Review of a nanobody designed against the helix face and neighbouring strand of a DUF3764 domain

The most distinctive feature of this site was a proline set in a helix of the target, just after a glycine and an asparagine, where the surface was apolar and had little side chain to grip. The target was a DUF3764 domain-containing protein, a family named for a domain of unknown function. The binder was a nanobody, a single antibody domain of 122 residues. Structures and outcomes alike were computed from models and their interface scores; nothing was measured in an experiment.

Target, DUF3764 domain-containing protein: MAVTFVVNYEVKDFNIWKERFESNSENRDKAGIKATPYREIQDSNKVYVIGQAPSVEILQGMFGNPKFVELMKQAGVISEPNVVLLQNS
Starting nanobody: QVQLVESGGGLVQAGGSLRLSCAASGRTDSILQMGWFRQAPGKERDIVAAISSSGDNTYYADSVKGRFTISRDNAKNTVYLQMNSLKPEDTAVYYCNARVFLLREGRLRGSWGQGTQVTVSS

A model of the two together, with the target as the first chain:
């Protein structure tokens, strides 16, 4: 069942993070994940990623993949992500 | 919650081997991945190796590729790190880590063990 997600975390440098985020689009496409990055108006290093995944299991697989976890660290993510899963009301 | 207990550390001569074990207990169904990190004095804690809960995906730091192997026994909720061809630069406190997704809290969290010392003498 498809799921909408909101993920937020803090990064060292938004511009570096965004370049890495955009360079990873092929891997997201292969997983069927669509994601749009945002940042807080008053804190450019607080990032929100809003998107859709084909299932909760696919999303959990990405977060549990050690290679993806290391890509986030290398992109400058410095806090543990908060993850909210949403459904149509 | 998830509790992690490491074992297997010790003193070994360069070129030797050690096998670390990390047993998980508690809400182990919430674990998405487990792994090993290490911290030498005055250094940041760095990843060594990690394995997804399914066992299908692994990661190794470049400095340990070909020498270390991470493996998982799901029946025992235990992860192992086989460390071969040890070098003095592998000396560190090794920490087991579990990445846990707590759906009620909407949070990815790290659970950490107490650490086990590995000392490699020349």
């Amino acid at each position: 069942m498809a799921v909408t997600f909101v993920v937020n975390y803090e990064v060292k440098d938004f511009n570096i993070w965004k370049e890495r985020f955009e360079s990873n689009s092929e891997n997201r496409d292969k997983a069927g994940i669509k994601a749009t990055p945002y940042r807080e108006i008053q804190d450019s290093n607080k990032v929100y990623v809003i998107g859709q995944a084909p299932s909760v299991e696919i999303l959990q697989g990405m977060f549990g993949n050690p290679k993806f976890v290391e890509l986030m660290k290398q992109a400058g993510v410095i806090s543990e992500p908060n993850v909210v899963l949403l459904q149509n009301s | 919650q998830v509790q992690l207990v490491e074992s297997g550390g010790g003193l070994v001569q360069a070129g030797g081997s050690l096998r670390l074990s990390c047993a998980a207990s508690g809400r182990t169904d919430s674990i998405l991945q487990m792994g090993w990190f290490r911290q030498a004095p005055g250094k940041e804690r760095d990843i060594v190796a990690a394995i997804s809960s399914s066992g299908d995906n692994t990661y190794y730091a470049d400095s340990v590729k070909g020498r270390f192997t991470i493996s998982r026994d799901n029946a025992k909720n235990t992860v192992y790190l086989q460390m071969n061809s040890l070098k003095p630069e592998d000396t560190a406190v090794y920490y087991c880590n579990a990445r846990v997704f707590l759906l009620r809290e909407g949070r990815l969290r790290g659970s950490w063990g107490q650490g086990t010392q590995v000392t490699v003498s020349s």

Numbering ran sequentially along each chain as shown, not by an antibody scheme. The proline was P66 of the target, flanked by F63, G64, N65, K67, V69 and E70. Beside this helix lay a loop with E80 and P81 and a strand with V83 and L85. In the starting model, binder residues L32 and Q33 (CDR1) and A50, N57 and Y59 (CDR2) covered the helix, while R99, F101, G106, R107 and L108 (CDR3) reached the loop and strand. Each design below was compared with the parent sequence, meaning the best design so far.

1. The first design carried Y59M/L108G. In the parent sequence, Y59 in CDR2 lay against target residues P66, K67 and E70, and L108 in CDR3 lay against F63, P81 and V83. With Y59M/L108G, the binder was predicted to bind the target far less strongly, and the parent sequence was kept. Neither new side chain could be placed reliably in the model. Probably the loss of an aromatic ring, of a leucine side chain, or of both left the apolar surface poorly covered; the pair could not be separated.

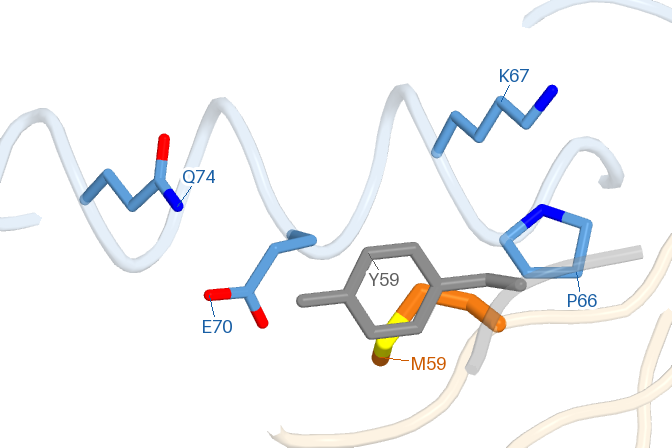
Close-up of Y59M near target residues P66, K67, E70 and Q74, with the old side chain gray, the new one orange and the target blue. In every panel, a dashed line is a polar contact in that particular model; some don't hold up in repeat predictions, and the text doesn't count them.

2. The next design carried N57S. N57, in CDR2, had rested against target residue N65. All told, the N57S variant was predicted to bind the target more weakly, and the parent sequence stayed. S57 only grazed N65 and P66, and framework residue I47 lost its contact with E70. The shorter serine probably covered less of the helix than asparagine had.

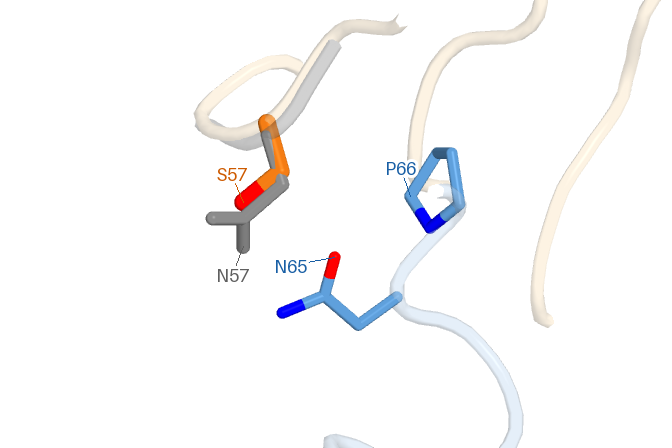
Close-up of N57S beside target residues N65 and P66.

3. L32I/G110D paired a CDR1 substitution with one in CDR3. L32 had packed against target residues Q60, F63 and G64, whereas G110 had only a marginal contact with E80. This design was predicted to leave binding about where it was, so it was not carried forward. I32 kept F63 and G64 but not Q60. D110 sat near E80, a like charge, and the salt bridge from R99 to E80 disappeared, as did the I47 contact with E70. Isoleucine, similar in size and polarity to leucine, probably preserved most of the apolar contact.

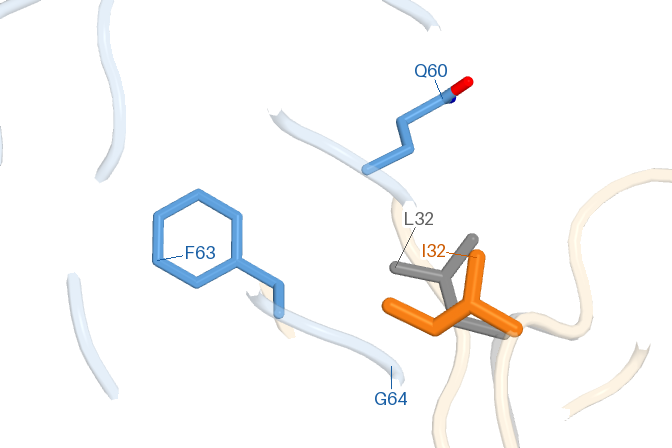
Close-up of L32I against target residues Q60, F63 and G64.

4. L103Y changed a CDR3 residue that had made only slight contact with target residue L85. With this substitution, the binder was predicted to bind the target about as strongly as before, and the parent sequence was retained. Y103 did rest more fully on L85. The added aromatic contact apparently brought no net gain, and the contacts did not show what offset it.

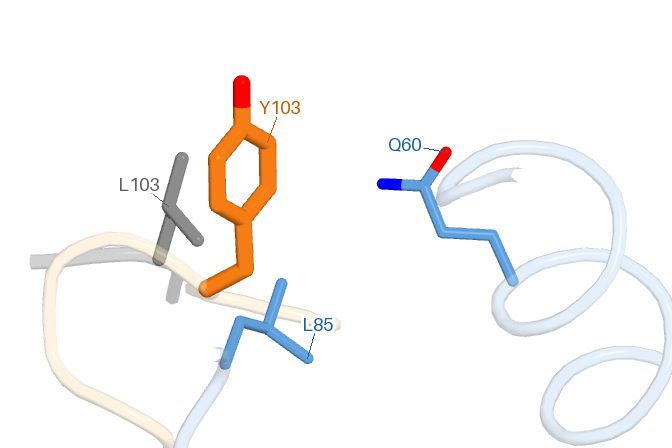
Close-up of L103Y near target residues Q60 and L85.

5. F101N replaced a CDR3 phenylalanine that had packed on target residues V83 and L85. All told, the F101N variant was predicted to bind the target far more weakly, and it was set aside. N101 had no dependable position in the model. A small polar side chain was probably a poor substitute for a large aromatic one against valine and leucine.

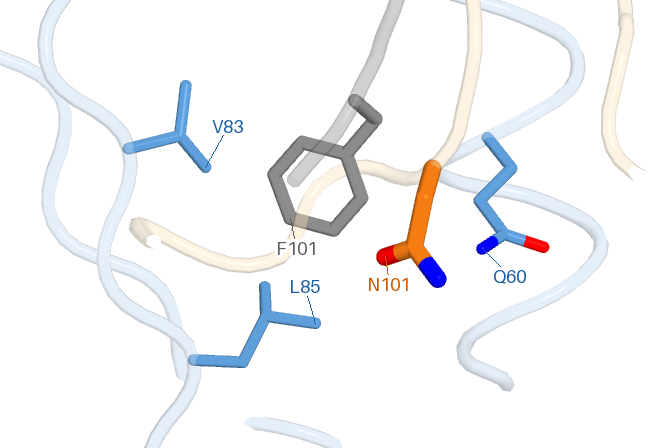
Close-up of F101N facing target residues Q60, V83 and L85.

6. Y59R returned to the CDR2 tyrosine that touched target residues P66, K67 and E70, this time as a single substitution. It was predicted to worsen binding, plainly though not drastically, and the parent sequence stayed in place. The model gave no trustworthy placement for R59. Arginine might have been expected to suit E70, but it lacked the aromatic ring that had covered P66 and it brought a positive charge near K67, which probably counted against it.

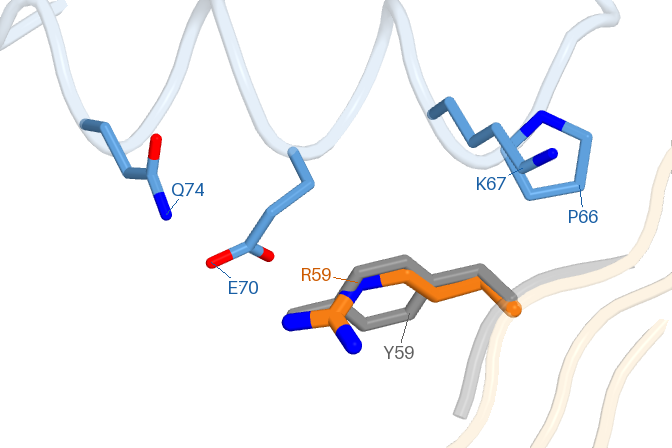
Close-up of Y59R near target residues P66, K67, E70 and Q74.

7. L32A trimmed the CDR1 leucine that had lain on target residues Q60, F63 and G64. Edited this way, the binder was predicted to bind the target far less strongly, and the substitution was dropped. A32 could not be positioned with any certainty. Alanine is apolar but small, so it probably left much of the F63 surface uncovered.

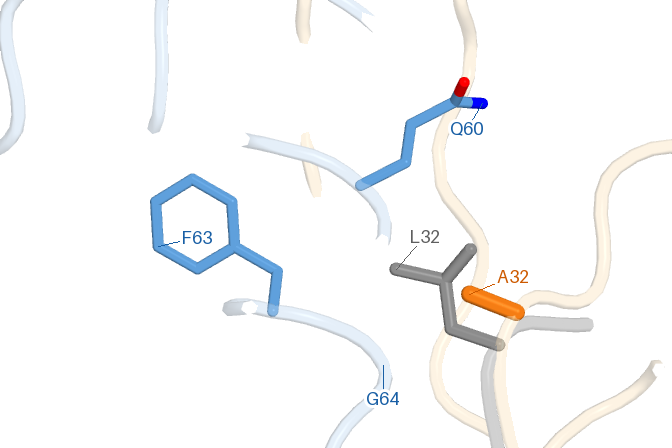
Close-up of L32A against target residues Q60, F63 and G64.

8. L32Q/A50F altered the same CDR1 leucine together with A50, a CDR2 residue that had touched target residue P66. All told, the L32Q/A50F variant was predicted to bind the target much more weakly, and the parent sequence was unchanged. Neither new residue had a reliable placement. A polar group facing F63, or a bulky ring where alanine had fitted, could each have been the cause; the design did not tell them apart.

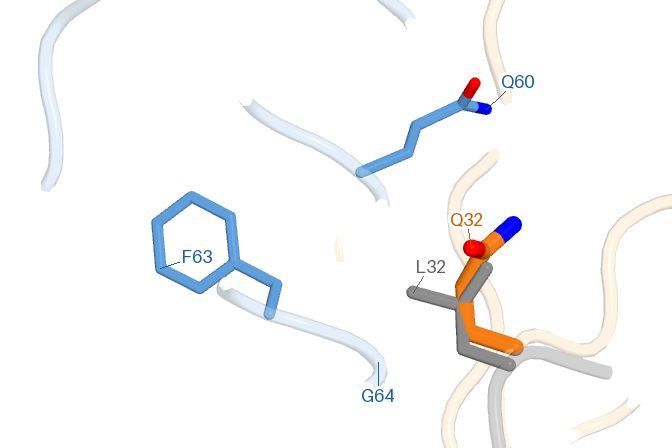
Close-up of L32Q against target residues Q60, F63 and G64.

9. G106L/L108K fell in the part of CDR3 that ran beside the target strand. G106 had shared a backbone-to-backbone hydrogen bond with V83, and L108 had packed on F63, P81 and V83. The pair was predicted to worsen binding by a large margin and was not adopted. Neither new residue was placed convincingly. A side chain added at the glycine, a charge put into an apolar contact, or both probably disturbed this edge.

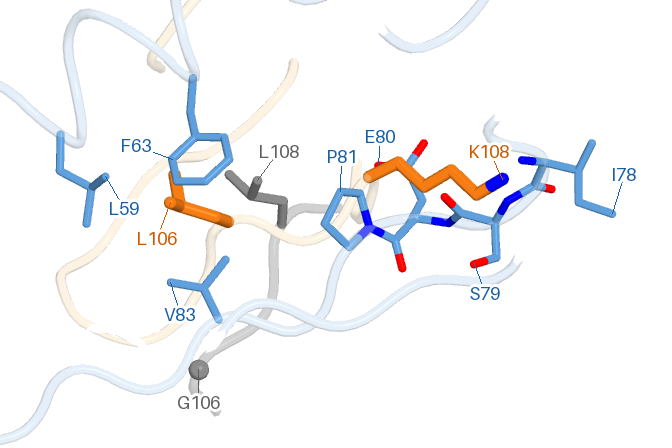
G106L and L108K laid onto the earlier design's pose, near target residues F63, P81 and V83.

10. I51D/G110I combined a CDR2 and a CDR3 substitution. I51 had made slight contact with target residue P66, and G110 slight contact with E80. With both edits, the binder was predicted to bind the target less strongly, and the parent sequence held. Neither D51 nor I110 could be located reliably. A negative charge near the apolar proline was one plausible reason, but the share of each substitution remained unknown.

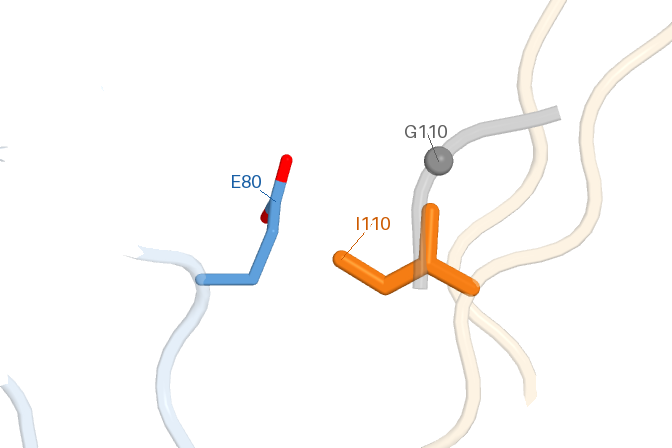
Close-up of G110I near target residue E80.

11. Q33M changed the CDR1 glutamine that had packed on target residues G64 and P66. All told, the Q33M variant was predicted to bind the target more strongly, and it became the new parent sequence. M33 kept G64 and P66 and added V69. Elsewhere, D46 formed a salt bridge with K73, N57 moved from N65 to P66, and R99 moved from V69 to F63, while I47 lost E70. An apolar side chain of moderate size probably suited P66 and V69 better than the polar glutamine.

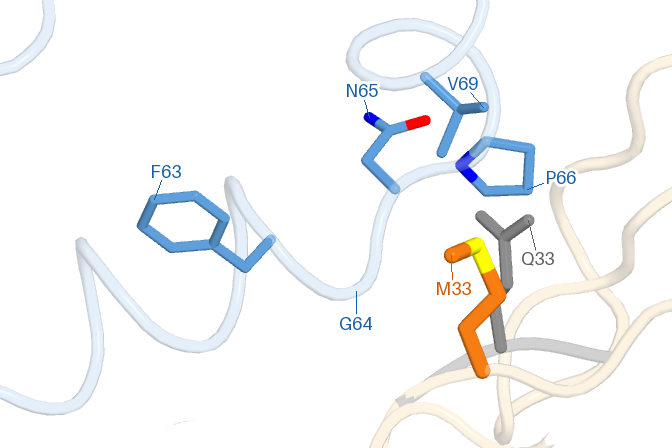
Close-up of Q33M against target residues F63, G64, N65, P66 and V69.

12. N57S was then tried again, now with M33 present. In this parent sequence, N57 touched target residue P66 rather than N65. The substitution was predicted to improve binding this time, and it was carried forward. S57 still rested on P66, and R107 gained V84, while L32 lost G64 and A50 lost P66. These contacts did not explain the gain. The reversal from the earlier N57S result suggested that the value of serine here depended on its surroundings.

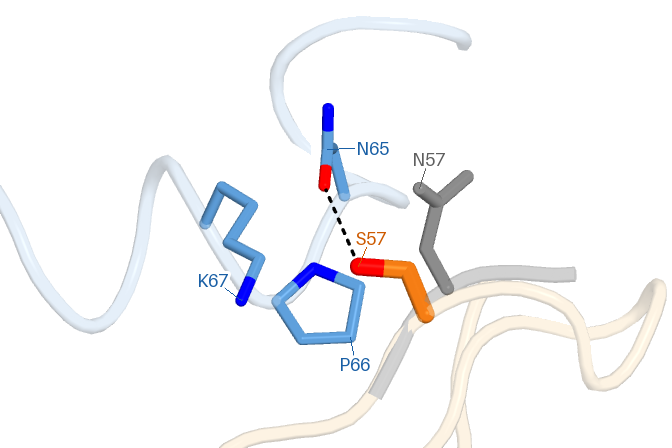
Close-up of N57S, made on the M33 background, beside target residues N65, P66 and K67.

13. L103R/G110Y changed two CDR3 residues, neither of which had a lasting contact with the target in the current model. With these edits, the binder was predicted to bind the target more strongly, and the design became the parent sequence. R103 still touched nothing consistently. Y110, however, packed on E80 and P81, and its side chain hydrogen-bonded to the backbone of P81. The new tyrosine contacts were the likelier source of the gain, although the two substitutions were never tested apart.

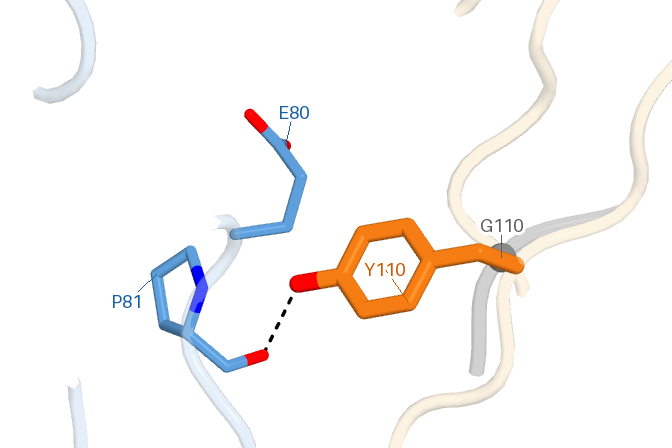
Close-up of G110Y near target residues E80 and P81.

14. R107K/L108G altered neighbouring CDR3 residues. R107 had packed on target residue V84; L108 had packed on F63 and V83 and shared a backbone hydrogen bond with V83. All told, the R107K/L108G variant was predicted to bind the target far more weakly, and it was not kept. K107 made only slight contact with V83. G108 retained the backbone hydrogen bond but lost the side-chain packing, and R99 lost its salt bridge with E80. A new hydrogen bond from W112 to E80 did not make up the difference. Losing leucine's apolar side chain was a probable contributor, though not one isolated here.

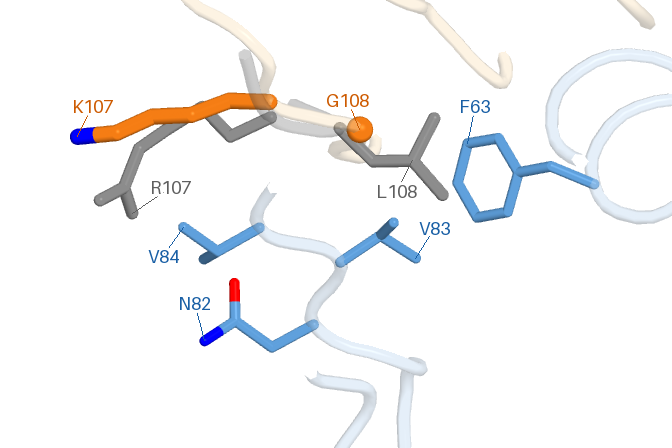
Close-up of R107K and L108G near target residues F63, N82, V83 and V84.

15. M33F replaced the CDR1 methionine that lay on target residues G64, P66 and V69. It was predicted to worsen binding severely, so M33 remained in the parent sequence. F33 touched the same three residues, yet L32 lost F63, F37 lost E80, and I47 shifted from K73 to V69. The larger, rigid ring probably displaced its neighbours, a cost that its own contacts did not reveal.

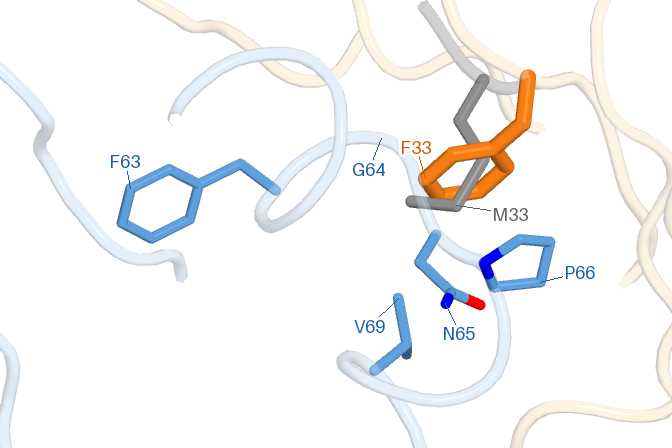
Close-up of M33F against target residues F63, G64, N65, P66 and V69.

16. M33E put a charged residue at the same CDR1 position, in place of the side chain covering target residues G64, P66 and V69. With this edit, the binder was predicted to bind the target far less strongly, and the parent sequence was kept. E33 held on to G64 alone. F37 and I47 moved onto V69, giving up E80 and K73 respectively, and Y59 lost V69. A negative charge was probably ill suited to the apolar surface of P66 and V69.

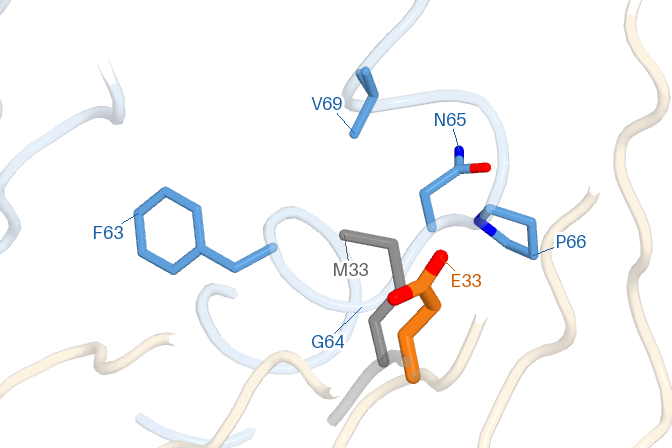
Close-up of M33E against target residues F63, G64, N65, P66 and V69.

17. M33L/R103E joined another CDR1 substitution to one in CDR3. M33 touched target residues G64, P66 and V69, while R103 had no lasting contact. All told, the M33L/R103E variant was predicted to bind the target about equally well, and the parent sequence was not replaced. L33 kept G64 and P66 but lost V69, and E103 remained without a steady contact. Leucine, also apolar and of similar size, probably did nearly the same work as methionine.

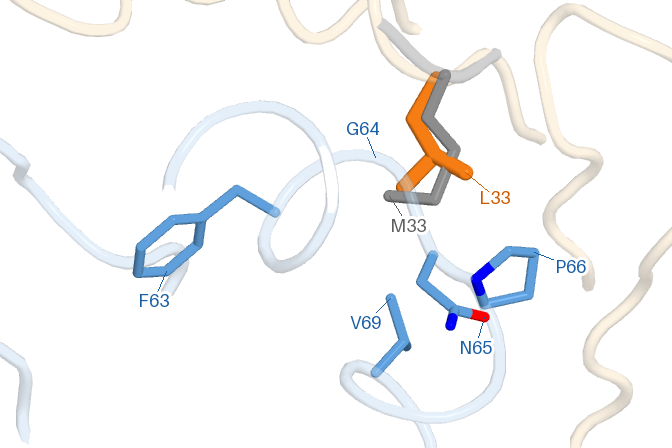
Close-up of M33L against target residues F63, G64, N65, P66 and V69.

18. S57V/Y110G changed one residue in CDR2 and one in CDR3. S57 had hydrogen-bonded to target residue N65 and packed on P66; Y110 had packed on E80 and P81 and hydrogen-bonded to the backbone of P81. The pair was predicted to weaken binding greatly and was rejected. V57 touched P66 and K67 but could not replace the hydrogen bond, and G110 had only a slight contact with E80. Loss of polar contacts at both sites probably mattered, in proportions the design could not show.

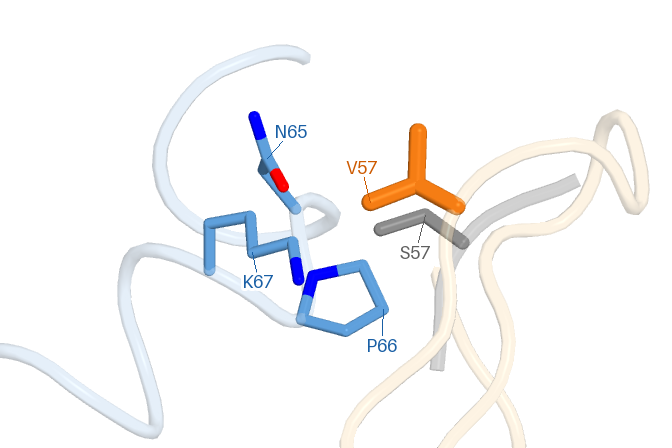
Close-up of S57V near target residues N65, P66 and K67.

19. S53A changed a CDR2 serine that had no lasting contact with the target. With this substitution, the binder was predicted to bind the target just about as strongly, and the parent sequence stood. A53 made no steady contact either, which was consistent with a position outside the working interface.

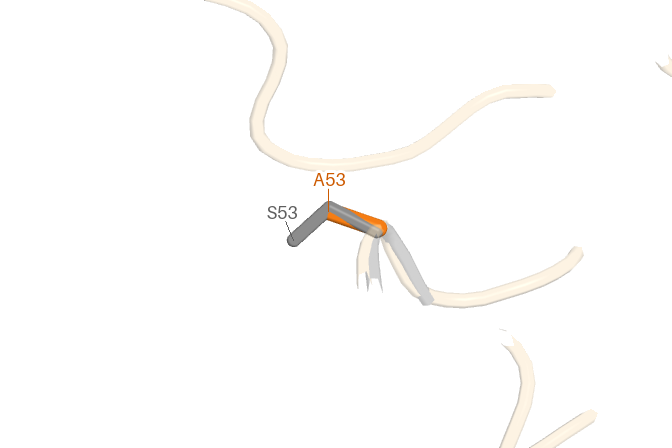
Close-up of S53A, with no target residue close enough to be drawn.

The best design overall was the one containing Q33M, N57S, L103R and G110Y. It was predicted to bind far more strongly than the starting nanobody, with a confidently modelled interface.

Final nanobody: QVQLVESGGGLVQAGGSLRLSCAASGRTDSILMMGWFRQAPGKERDIVAAISSSGDSTYYADSVKGRFTISRDNAKNTVYLQMNSLKPEDTAVYYCNARVFLRREGRLRYSWGQGTQVTVSS

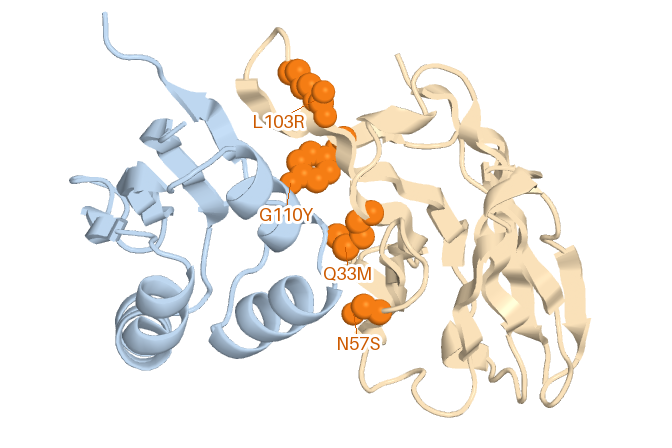
The whole final complex, with the target pale blue, the binder pale orange and the side chains that differ from the start shown as orange spheres.

For the helix around P66, the predictions favored apolar side chains of moderate size in CDR1. Position 33 did best with methionine, and leucine appeared equivalent when paired with R103E; glutamine was weaker, and phenylalanine and glutamate were much worse. Position 32 needed an apolar side chain large enough to cover F63. Isoleucine seemed tolerable alongside G110D, alanine did not, and glutamine failed in a pair. In CDR2, the predictions favored keeping the tyrosine at 59, since arginine weakened binding and methionine fell in a failed pair. Serine at 57 was favored only once M33 was present.

For the loop and strand, they favored phenylalanine at 101 against V83 and L85, and leucine at 108 against F63 and V83, although position 108 was only ever changed in pairs. Glycine at 106 was best left alone, with the same reservation. Tyrosine at 110 was the probable way to hold E80 and P81. Positions 53 and 103 offered little: several changes there made no visible contact or no clear difference.

What to avoid, on these predictions, was charge or excess bulk against P66 and V69, small or polar replacements for the large apolar residues at 32 and 101, and the assumption that a substitution judged in one parent sequence would behave the same way in the next.